Designing an antibody Fv against a BTB domain-containing protein

A tryptophan on a helix is the landmark of this site on a BTB domain-containing protein from Bilateria. All structures and outcomes here are computed predictions, untested by experiment.

Target: MNLMDSENRVVLNVGGIRHETYKATLKKIPATRLSRLTEALANYDPILNEYFFDRHPGVFAQVLNYYRTGKLHYPTDVCGPLFEEELEFWGLDSNQVEPCCWMTYTQVSVTTYK

Starting design: VH: QVQLQESGPGLVAPSQSLSITCTVSGFSIAGHGMNWVRQPPGKGLEWLGMIDAFDRTYYNSALKSRLSISKDNSKSQVFLKMNSLHTDDTARYYCARLGIHKKQYWGQGTTVTVSS VL: DIVLTQSPASLSASVGETVTITCRASGNVGRILAWYQQKQGKSPQLLVYYASNLKDGVPSRFSGSGSGTQYSLKINSLQPDDFGSYYCQHFFYKSTFGGGTKLEIK

The two are predicted to dock like this:
Amino acid sequence: MNLMDSENRVVLNVGGIRHETYKATLKKIPATRLSRLTEALANYDPILNEYFFDRHPGVFAQVLNYYRTGKLHYPTDVCGPLFEEELEFWGLDSNQVEPCCWMTYTQVSVTTYK
Amino acid sequence: QVQLQESGPGLVAPSQSLSITCTVSGFSIAGHGMNWVRQPPGKGLEWLGMIDAFDRTYYNSALKSRLSISKDNSKSQVFLKMNSLHTDDTARYYCARLGIHKKQYWGQGTTVTVSS
Amino acid sequence: DIVLTQSPASLSASVGETVTITCRASGNVGRILAWYQQKQGKSPQLLVYYASNLKDGVPSRFSGSGSGTQYSLKINSLQPDDFGSYYCQHFFYKSTFGGGTKLEIK
């Protein structure tokens, strides 16, 4: 990594867990909350140079990997309704969950009541 | 409230190109897969293609050479283009948000007639 | 590409009867199979997703079942509102629809 690459990176603190990625990664899905980050936002901390979101970090790890890989996976430690609520916050569609997760996700969505 | 509204030419001559626009409200199309489906008069549903959140396109293999799907996230619009029309392309054309889950939405569809 | 074969292509039945529509896939679709109802002149409406999950608001007289390559939609105690066309659908990046089943009043 050269010195110019640090200007292309962004830090996201989601629920107290820090994630670092390239700004270009977040632009892969335009017109979403993550693609529209600016330092003018109230959740930008200019001292830490990071964005804070009071959201579920486990779901966010899958959201960020979706931007990275184009593949959306369901984290098994959350119920289906919670996963859907978090995806809606990020502007994403649970209908795009990878086939490897479909059995688990649909069982949690149907059989778990909270 | 979710709405999908197709707008197309109505009547098109054979050998010409078809262009249809789907205008979406009630959700951001940026993070969703958007599909095109057609239905010839008196016949069944035929999936044409989809554009996903990463602008990757997937097409019905039988029609792939004639189809192009694109979108404009800022205008909330999805576009279908089909080249080299013939009369068998006469159908009602739908845009839809489809998937494995219950949150699916369809437009009303727009009728396109391919005739001289 | 997966091919879905619905049977029967058309069906006549009376109010109060029970009918079953089948959908056979050319390969294992892993329960990624939906059922739609379409009234004449209207857009398709989702009834069942993931083979057996009823969409909210769909009457319980509808039920989906199946696995692998064989799936069915059962409608108990047909009502006048149930007549129309039914389609199965598989989604795996690409989509495919079955040929449809037209359910008519006898």
């Amino acid at each position: 990594m050269n010195l110019m690459d640090s200007e292309n990176r962004v830090v996201l603190n989601v629920g107290g867990i820090r994630h670092e990625t390239y700004k270009a990664t977040l632009k892969k899905i335009p017109a979403t909350r993550l693609s529209r980050l600016t330092e003018a936002l109230a959740n930008y901390d200019p001292i830490l140079n990071e964005y804070f979101f009071d959201r579920h970090p486990g779901v966010f790890a899958q959201v960020l990997n979706y931007y990275r890989t184009g593949k959306l996976h369901y984290p098994t430690d959350v119920c289906g309704p919670l996963f859907e609520e978090e995806l809606e916050f990020w502007g994403l569609d649970s209908n795009q969950v990878e086939p490897c997760c479909w059995m688990t996700y649909t069982q949690v969505s149907v059989t778990t009541y909270k | 409230q979710v709405q999908l509204q197709e707008s197309g030419p109505g009547l098109v001559a054979p050998s010409q190109s078809l262009s249809i626009t789907c205008t979406v409200s009630g959700f951001s199309i940026a993070g969703h897969g958007m599909n095109w489906v057609r239905q010839p008069p008196g016949k069944g549903l035929e999936w044409l293609g989809m554009i996903d959140a990463f602008d990757r396109t997937y097409y019905n293999s039988a029609l792939k050479s004639r189809l192009s799907i694109s979108k404009d996230n800022s205008k909330s619009q999805v576009f279908l283009k089909m080249n080299s029309l013939h009369t068998d392309d006469t159908a009602r054309y739908y845009c839809a948000r489809l998937g494995i889950h219950k949150k699916q939405y369809w437009g009303q569809g727009t009728t396109v007639t391919v005739s001289s | 590409d997966i091919v879905l074969t619905q049977s029967p292509a058309s069906l006549s039945a009376s109010v109060g009867e029970t009918v079953t529509i089948t959908c056979r896939a050319s390969g294992n679709v892993g329960r990624i199979l939906a059922w739609y109802q379409q009234k004449q002149g209207k857009s398709p409406q989702l009834l069942v997703y993931y083979a057996s999950n009823l969409k909210d608001g769909v009457p319980s007289r509808f039920s989906g079942s199946g696995s692998g390559t064989q799936y069915s939609l059962k409608i108990n105690s047909l009502q006048p509102d149930d007549f129309g066309s039914y389609y199965c659908q598989h989604f795996f990046y690409k989509s495919t629809f079955g040929g449809g089943t037209k359910l008519e009043i006898k």

Numbering is sequential along each chain, not by an antibody scheme. Binder residues are marked VH or VL, and unmarked residues are the target's. Each design is compared with the parent sequence, the best found so far.

Q: What does VH L98Y do to a CDR-H3 leucine that grazes Asn95?

A: Predicted affinity rises, and the change is kept. The tyrosine hydrogen-bonds to Asn95 through its backbone, while VH Ile100 gains packing on Tyr105 and VL Tyr50 on Ser109. The benefit may come from how the loop settles rather than from the ring itself.

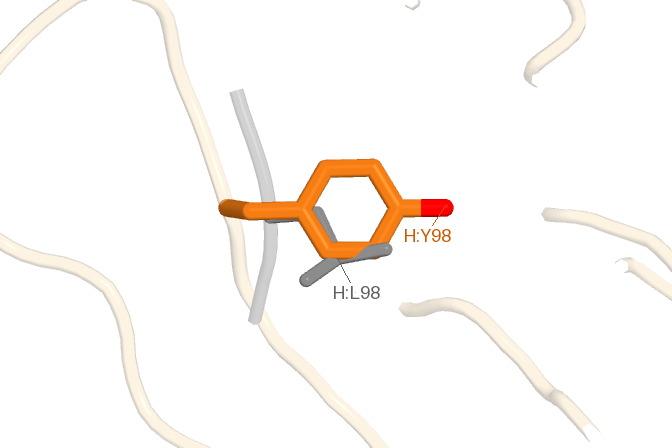
VH L98Y, with the old side chain gray and the new one orange; target residues, blue in these close-ups, are too distant to be drawn here. The close-ups each come from a single predicted structure, whose polar contacts are dashed; a bond that most other predictions lack is treated as absent in the text.

Q: VH Gly31, in CDR-H1, shares a backbone hydrogen bond with Asp93. How does VH G31P fare?

A: It is predicted to be helpful and joins the parent sequence. Proline gives up that bond and packs on Thr32, while VH His32 and VH Arg97 gain a hydrogen bond and a salt bridge to Asp93. Some contacts around Ile29 to Ala31 are lost, but the rigid ring may steady the loop.

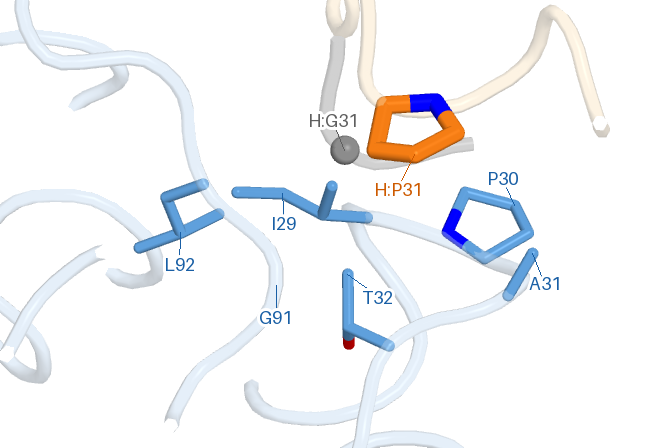
VH G31P near Pro30, Ala31, Thr32 and Gly91.

Q: What about VH G33P, where glycine only brushes Asp93?

A: Predicted affinity holds level, and the parent sequence stays. Proline packs on Asp93 and Gln96, but resting against these polar residues apparently adds little.

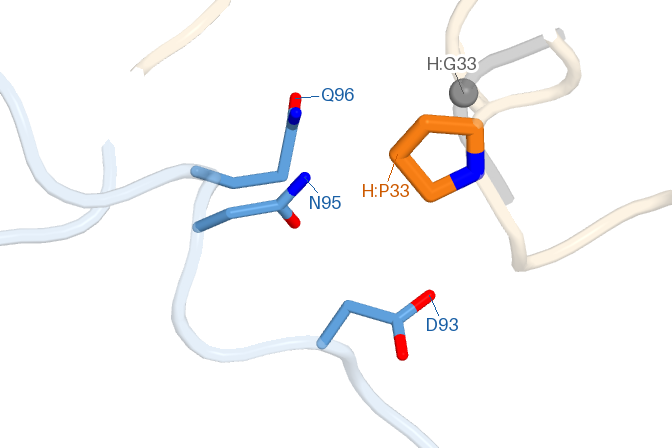
VH G33P beside Asp93, Asn95 and Gln96.

Q: VH Gly99 lies at the edge of Asn95. What follows from VH G99T?

A: The change is predicted to be harmless but is not kept. Threonine merely skims Asp93, finding no firm partner.

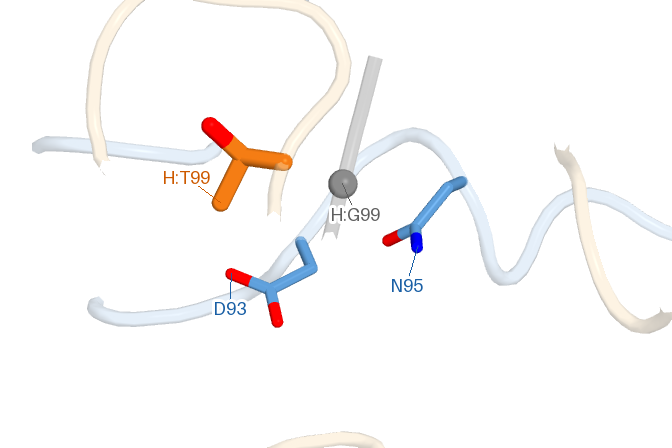
VH G99T with Asp93 and Asn95.

Q: VH Lys103 forms a salt bridge with Glu88. Does VH K103R matter?

A: Predicted affinity is about the same, so lysine stays. Arginine makes the same bridge, suggesting that either positive side chain serves.

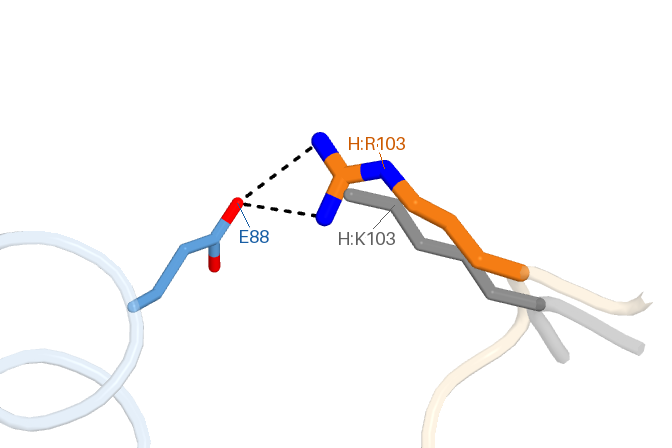
VH K103R and Glu88.

Q: How does VH F54S + VH K103H + VL Y93G fare? VH Phe54 packs on Ile29, Tyr66 and Gly70, VH Lys103 pairs with Glu88, and VL Tyr93 rests on Pro99.

A: Predicted affinity falls, and the design is dropped. The serine hydrogen-bonds to the Gly70 backbone, the histidine to Glu88, and the glycine to the Asn95 backbone, while VH Arg56 loses its bond to Gly70. The new bonds probably cannot repay the lost aromatic packing and salt bridge, though no single change can be blamed.

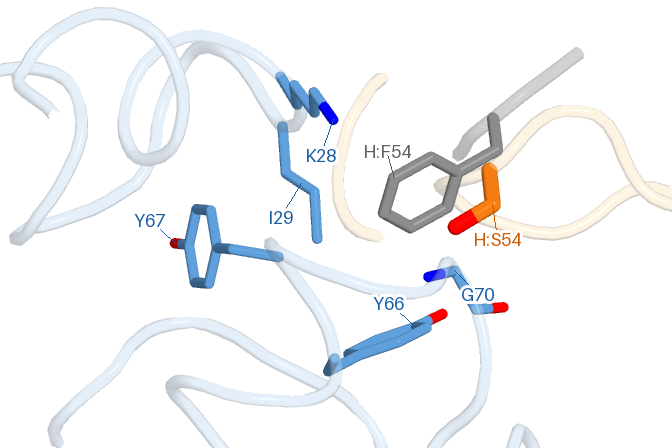
VH F54S amid Lys28, Ile29, Tyr66, Tyr67 and Gly70.

Q: VH Pro31 packs on Thr32, and VL Phe92 on Val97, Trp102 and Tyr105. What comes of VH P31F + VL F92I?

A: The pair is predicted to be very harmful and is discarded. The complex cannot be modelled reliably, so there are no contacts to read. Crowding near Thr32 or poorer packing on Trp102 could be responsible.

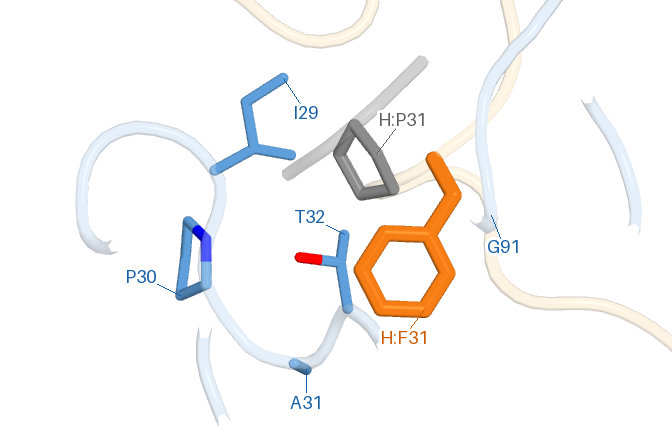
VH P31F near Ile29, Pro30, Ala31, Thr32 and Gly91.

Q: And VH S28R + VH F54D, replacing a serine that grazes Ala31 and the ring on Ile29, Tyr66 and Gly70?

A: Predicted affinity falls steeply, leaving the parent sequence in place. No dependable binding arrangement emerges. A carboxylate should suit that largely hydrophobic patch poorly, but the arginine may contribute too.

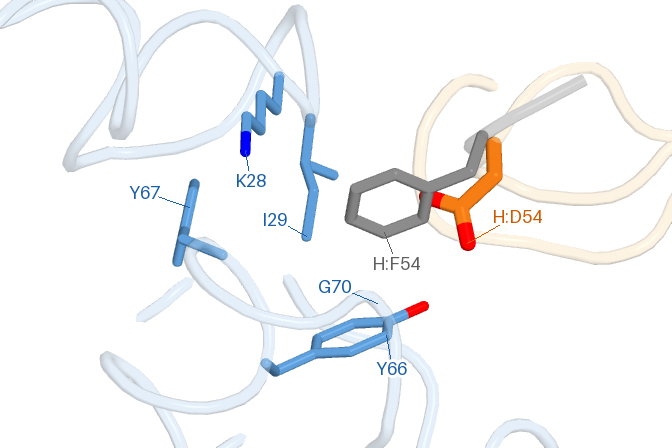
VH F54D with Lys28, Ile29, Tyr66, Tyr67 and Gly70.

Q: VL Ile32 just reaches Thr106, and VL Leu54 has no lasting target contact. What does VL I32G + VL L54F do?

A: Predicted affinity rises, and both changes carry forward. Neither new residue holds the target, but the binder shifts: VL Tyr50 hydrogen-bonds to Ser94, VL Phe92 packs on Asn95, and VL Tyr93 bonds to Asn95 backbone to backbone. VH Ile100 leaves Tyr105. The gain seems indirect, perhaps because removing bulk lets VL reseat.

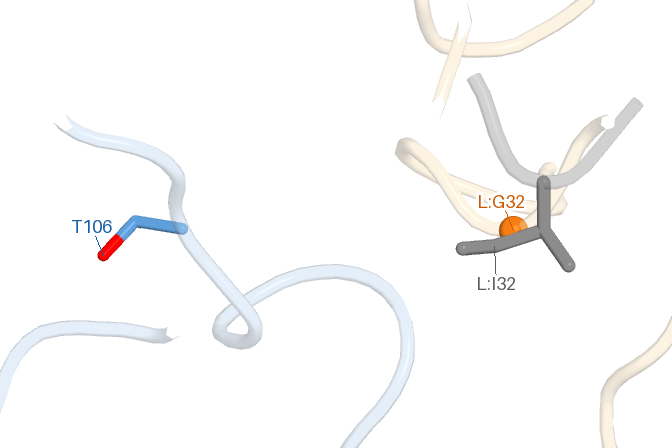
VL I32G next to Thr106.

Q: VL Phe92 now packs on Asn95, Trp102 and Tyr105. What is the effect of VL F92M?

A: It is predicted to be neutral, and the parent sequence stands. Methionine keeps those contacts and adds Ser94, so a flexible hydrophobic chain can apparently replace the ring.

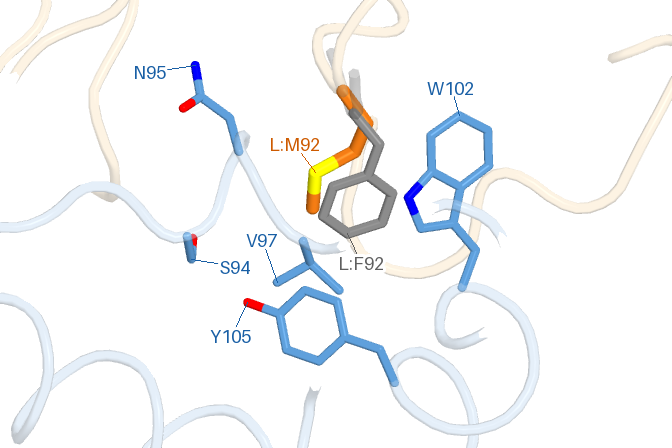
VL F92M among Ser94, Asn95, Val97, Trp102 and Tyr105.

Q: VH Arg56 packs on Gly70 and hydrogen-bonds to its backbone, while VL Asn53 has no persistent partner. How does VH R56G + VL N53D do?

A: This pair is predicted to be harmful and is set aside. The glycine loses hold of the target, and the aspartate only grazes Pro81. The binder moves, shedding VL packing on Asn95, Pro99 and Tyr105. Losing the arginine's anchor is a plausible cause, though it is not isolated.

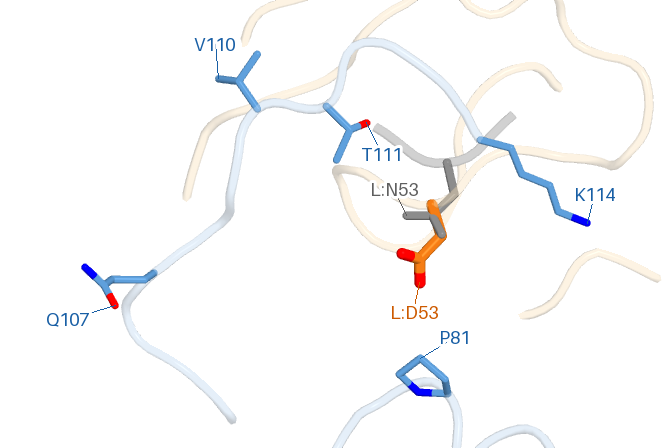
VL N53D near Pro81, Gln107, Val110, Thr111 and Lys114.

Q: What of VH R56H + VH Y98E + VL N53I, changing that same arginine and asparagine plus a tyrosine now barely reaching Asn95?

A: Predicted affinity falls sharply, and none is kept. The histidine only skims Gly70, the glutamate Asp93 and Asn95, and the isoleucine Pro81. The Glu88 salt bridge and the packing of VL Phe91 on Asn95 disappear. Placing negative charge beside Asp93 may compound the lost bond to Gly70.

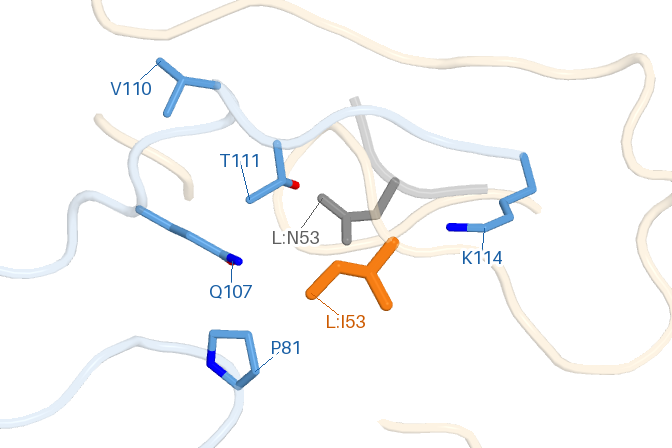
VL N53I near Pro81, Gln107, Val110, Thr111 and Lys114.

Q: What happens with VH P31Y alone, at the proline against Thr32?

A: The change is predicted to be very harmful, so proline remains. Tyrosine packs on Ala31, Thr32 and Gly91, yet VL Tyr50 loses its bond to Ser94 and VL Tyr93 leaves Pro99. A large ring or a less constrained loop may disturb the wider fit, consistent with the earlier phenylalanine design.

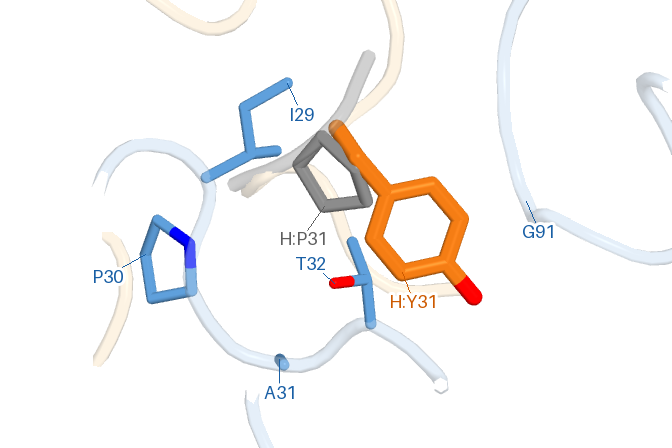
VH P31Y beside Ala31, Thr32 and Gly91.

Q: VL Arg31 brushes Gln107. What does VL R31K bring?

A: Predicted affinity is essentially unchanged, and arginine stays. Lysine brushes Ser109 instead, keeping the charge at what looks like a peripheral position.

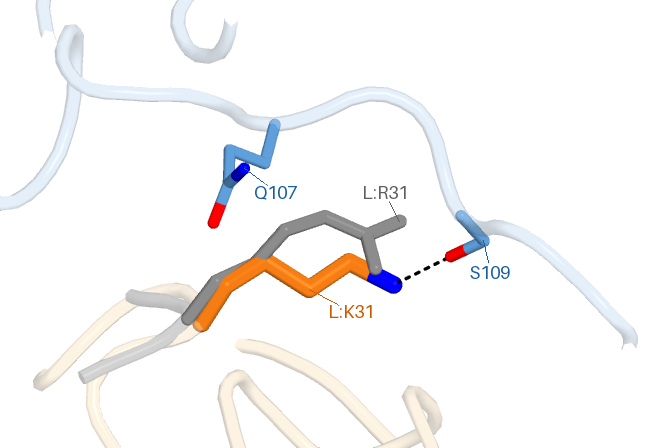
VL R31K with Gln107 and Ser109.

Q: How does VH Y98L + VL F92M + VL Y93R fare? VH Tyr98 grazes Asn95, VL Phe92 packs on Asn95, Trp102 and Tyr105, and VL Tyr93 packs on Pro99 and Trp102 with a backbone bond to Asn95.

A: Predicted affinity rises, and all three are kept. The arginine forms a salt bridge with Glu98 and packs on Pro99, the methionine rests on Trp102, and the restored leucine grazes Asn95. As the binder shifts, VH Phe54 gains Lys28 and Tyr67, and VH Ile100 a backbone bond to Asn95. The Glu88 bridge and the packing of VH Pro31 on Thr32 are lost. The new charge pair is a likely contributor, but the changes are not separated.

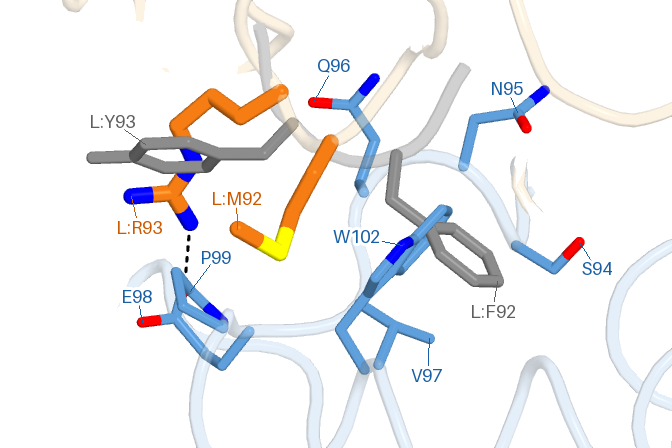
VL Y93R + VL F92M around Asn95, Glu98, Pro99 and Trp102.

This last design is the best overall, with a confidently modelled interface and predicted affinity far above the start. It carries VH G31P + VL I32G + VL L54F + VL F92M + VL Y93R.

Final design: VH: QVQLQESGPGLVAPSQSLSITCTVSGFSIAPHGMNWVRQPPGKGLEWLGMIDAFDRTYYNSALKSRLSISKDNSKSQVFLKMNSLHTDDTARYYCARLGIHKKQYWGQGTTVTVSS VL: DIVLTQSPASLSASVGETVTITCRASGNVGRGLAWYQQKQGKSPQLLVYYASNFKDGVPSRFSGSGSGTQYSLKINSLQPDDFGSYYCQHFMRKSTFGGGTKLEIK

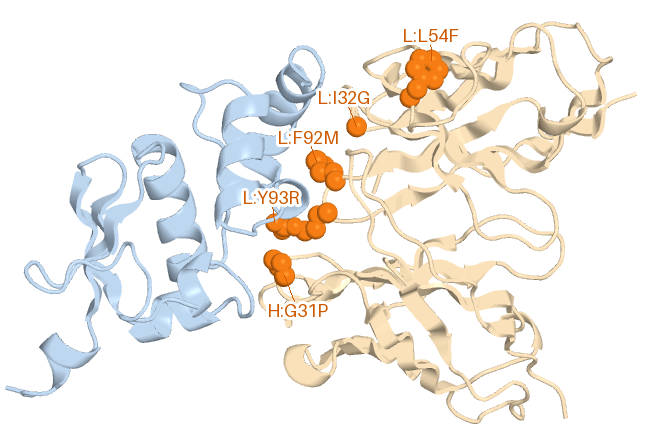
The final complex, with the target pale blue, the binder pale orange and side chains that differ from the start as orange spheres.

What does this target want? The predictions favor hydrophobic side chains around Trp102, supplied by VH Ile100, VL Phe91 and either methionine or phenylalanine at VL 92. They also favor an aromatic ring at VH 54 on the patch around Ile29 and Tyr66, with VH Arg56 reaching the Gly70 backbone, though both were changed only in combinations. VL Tyr50 covers Thr106, Ser109 and Val110. Polar partners complete the interface: VH His32 for Asp93, VH His101 for Ser94 and Tyr105, and VL Arg93 for Glu98.

Proline is favored at VH 31, as is the pairing of VL Gly32 with VL Phe54. The predictions argue against large aromatics at VH 31 and, less directly, against small polar residues at VH 54, shortening VH Arg56, or adding negative charge beside Asp93.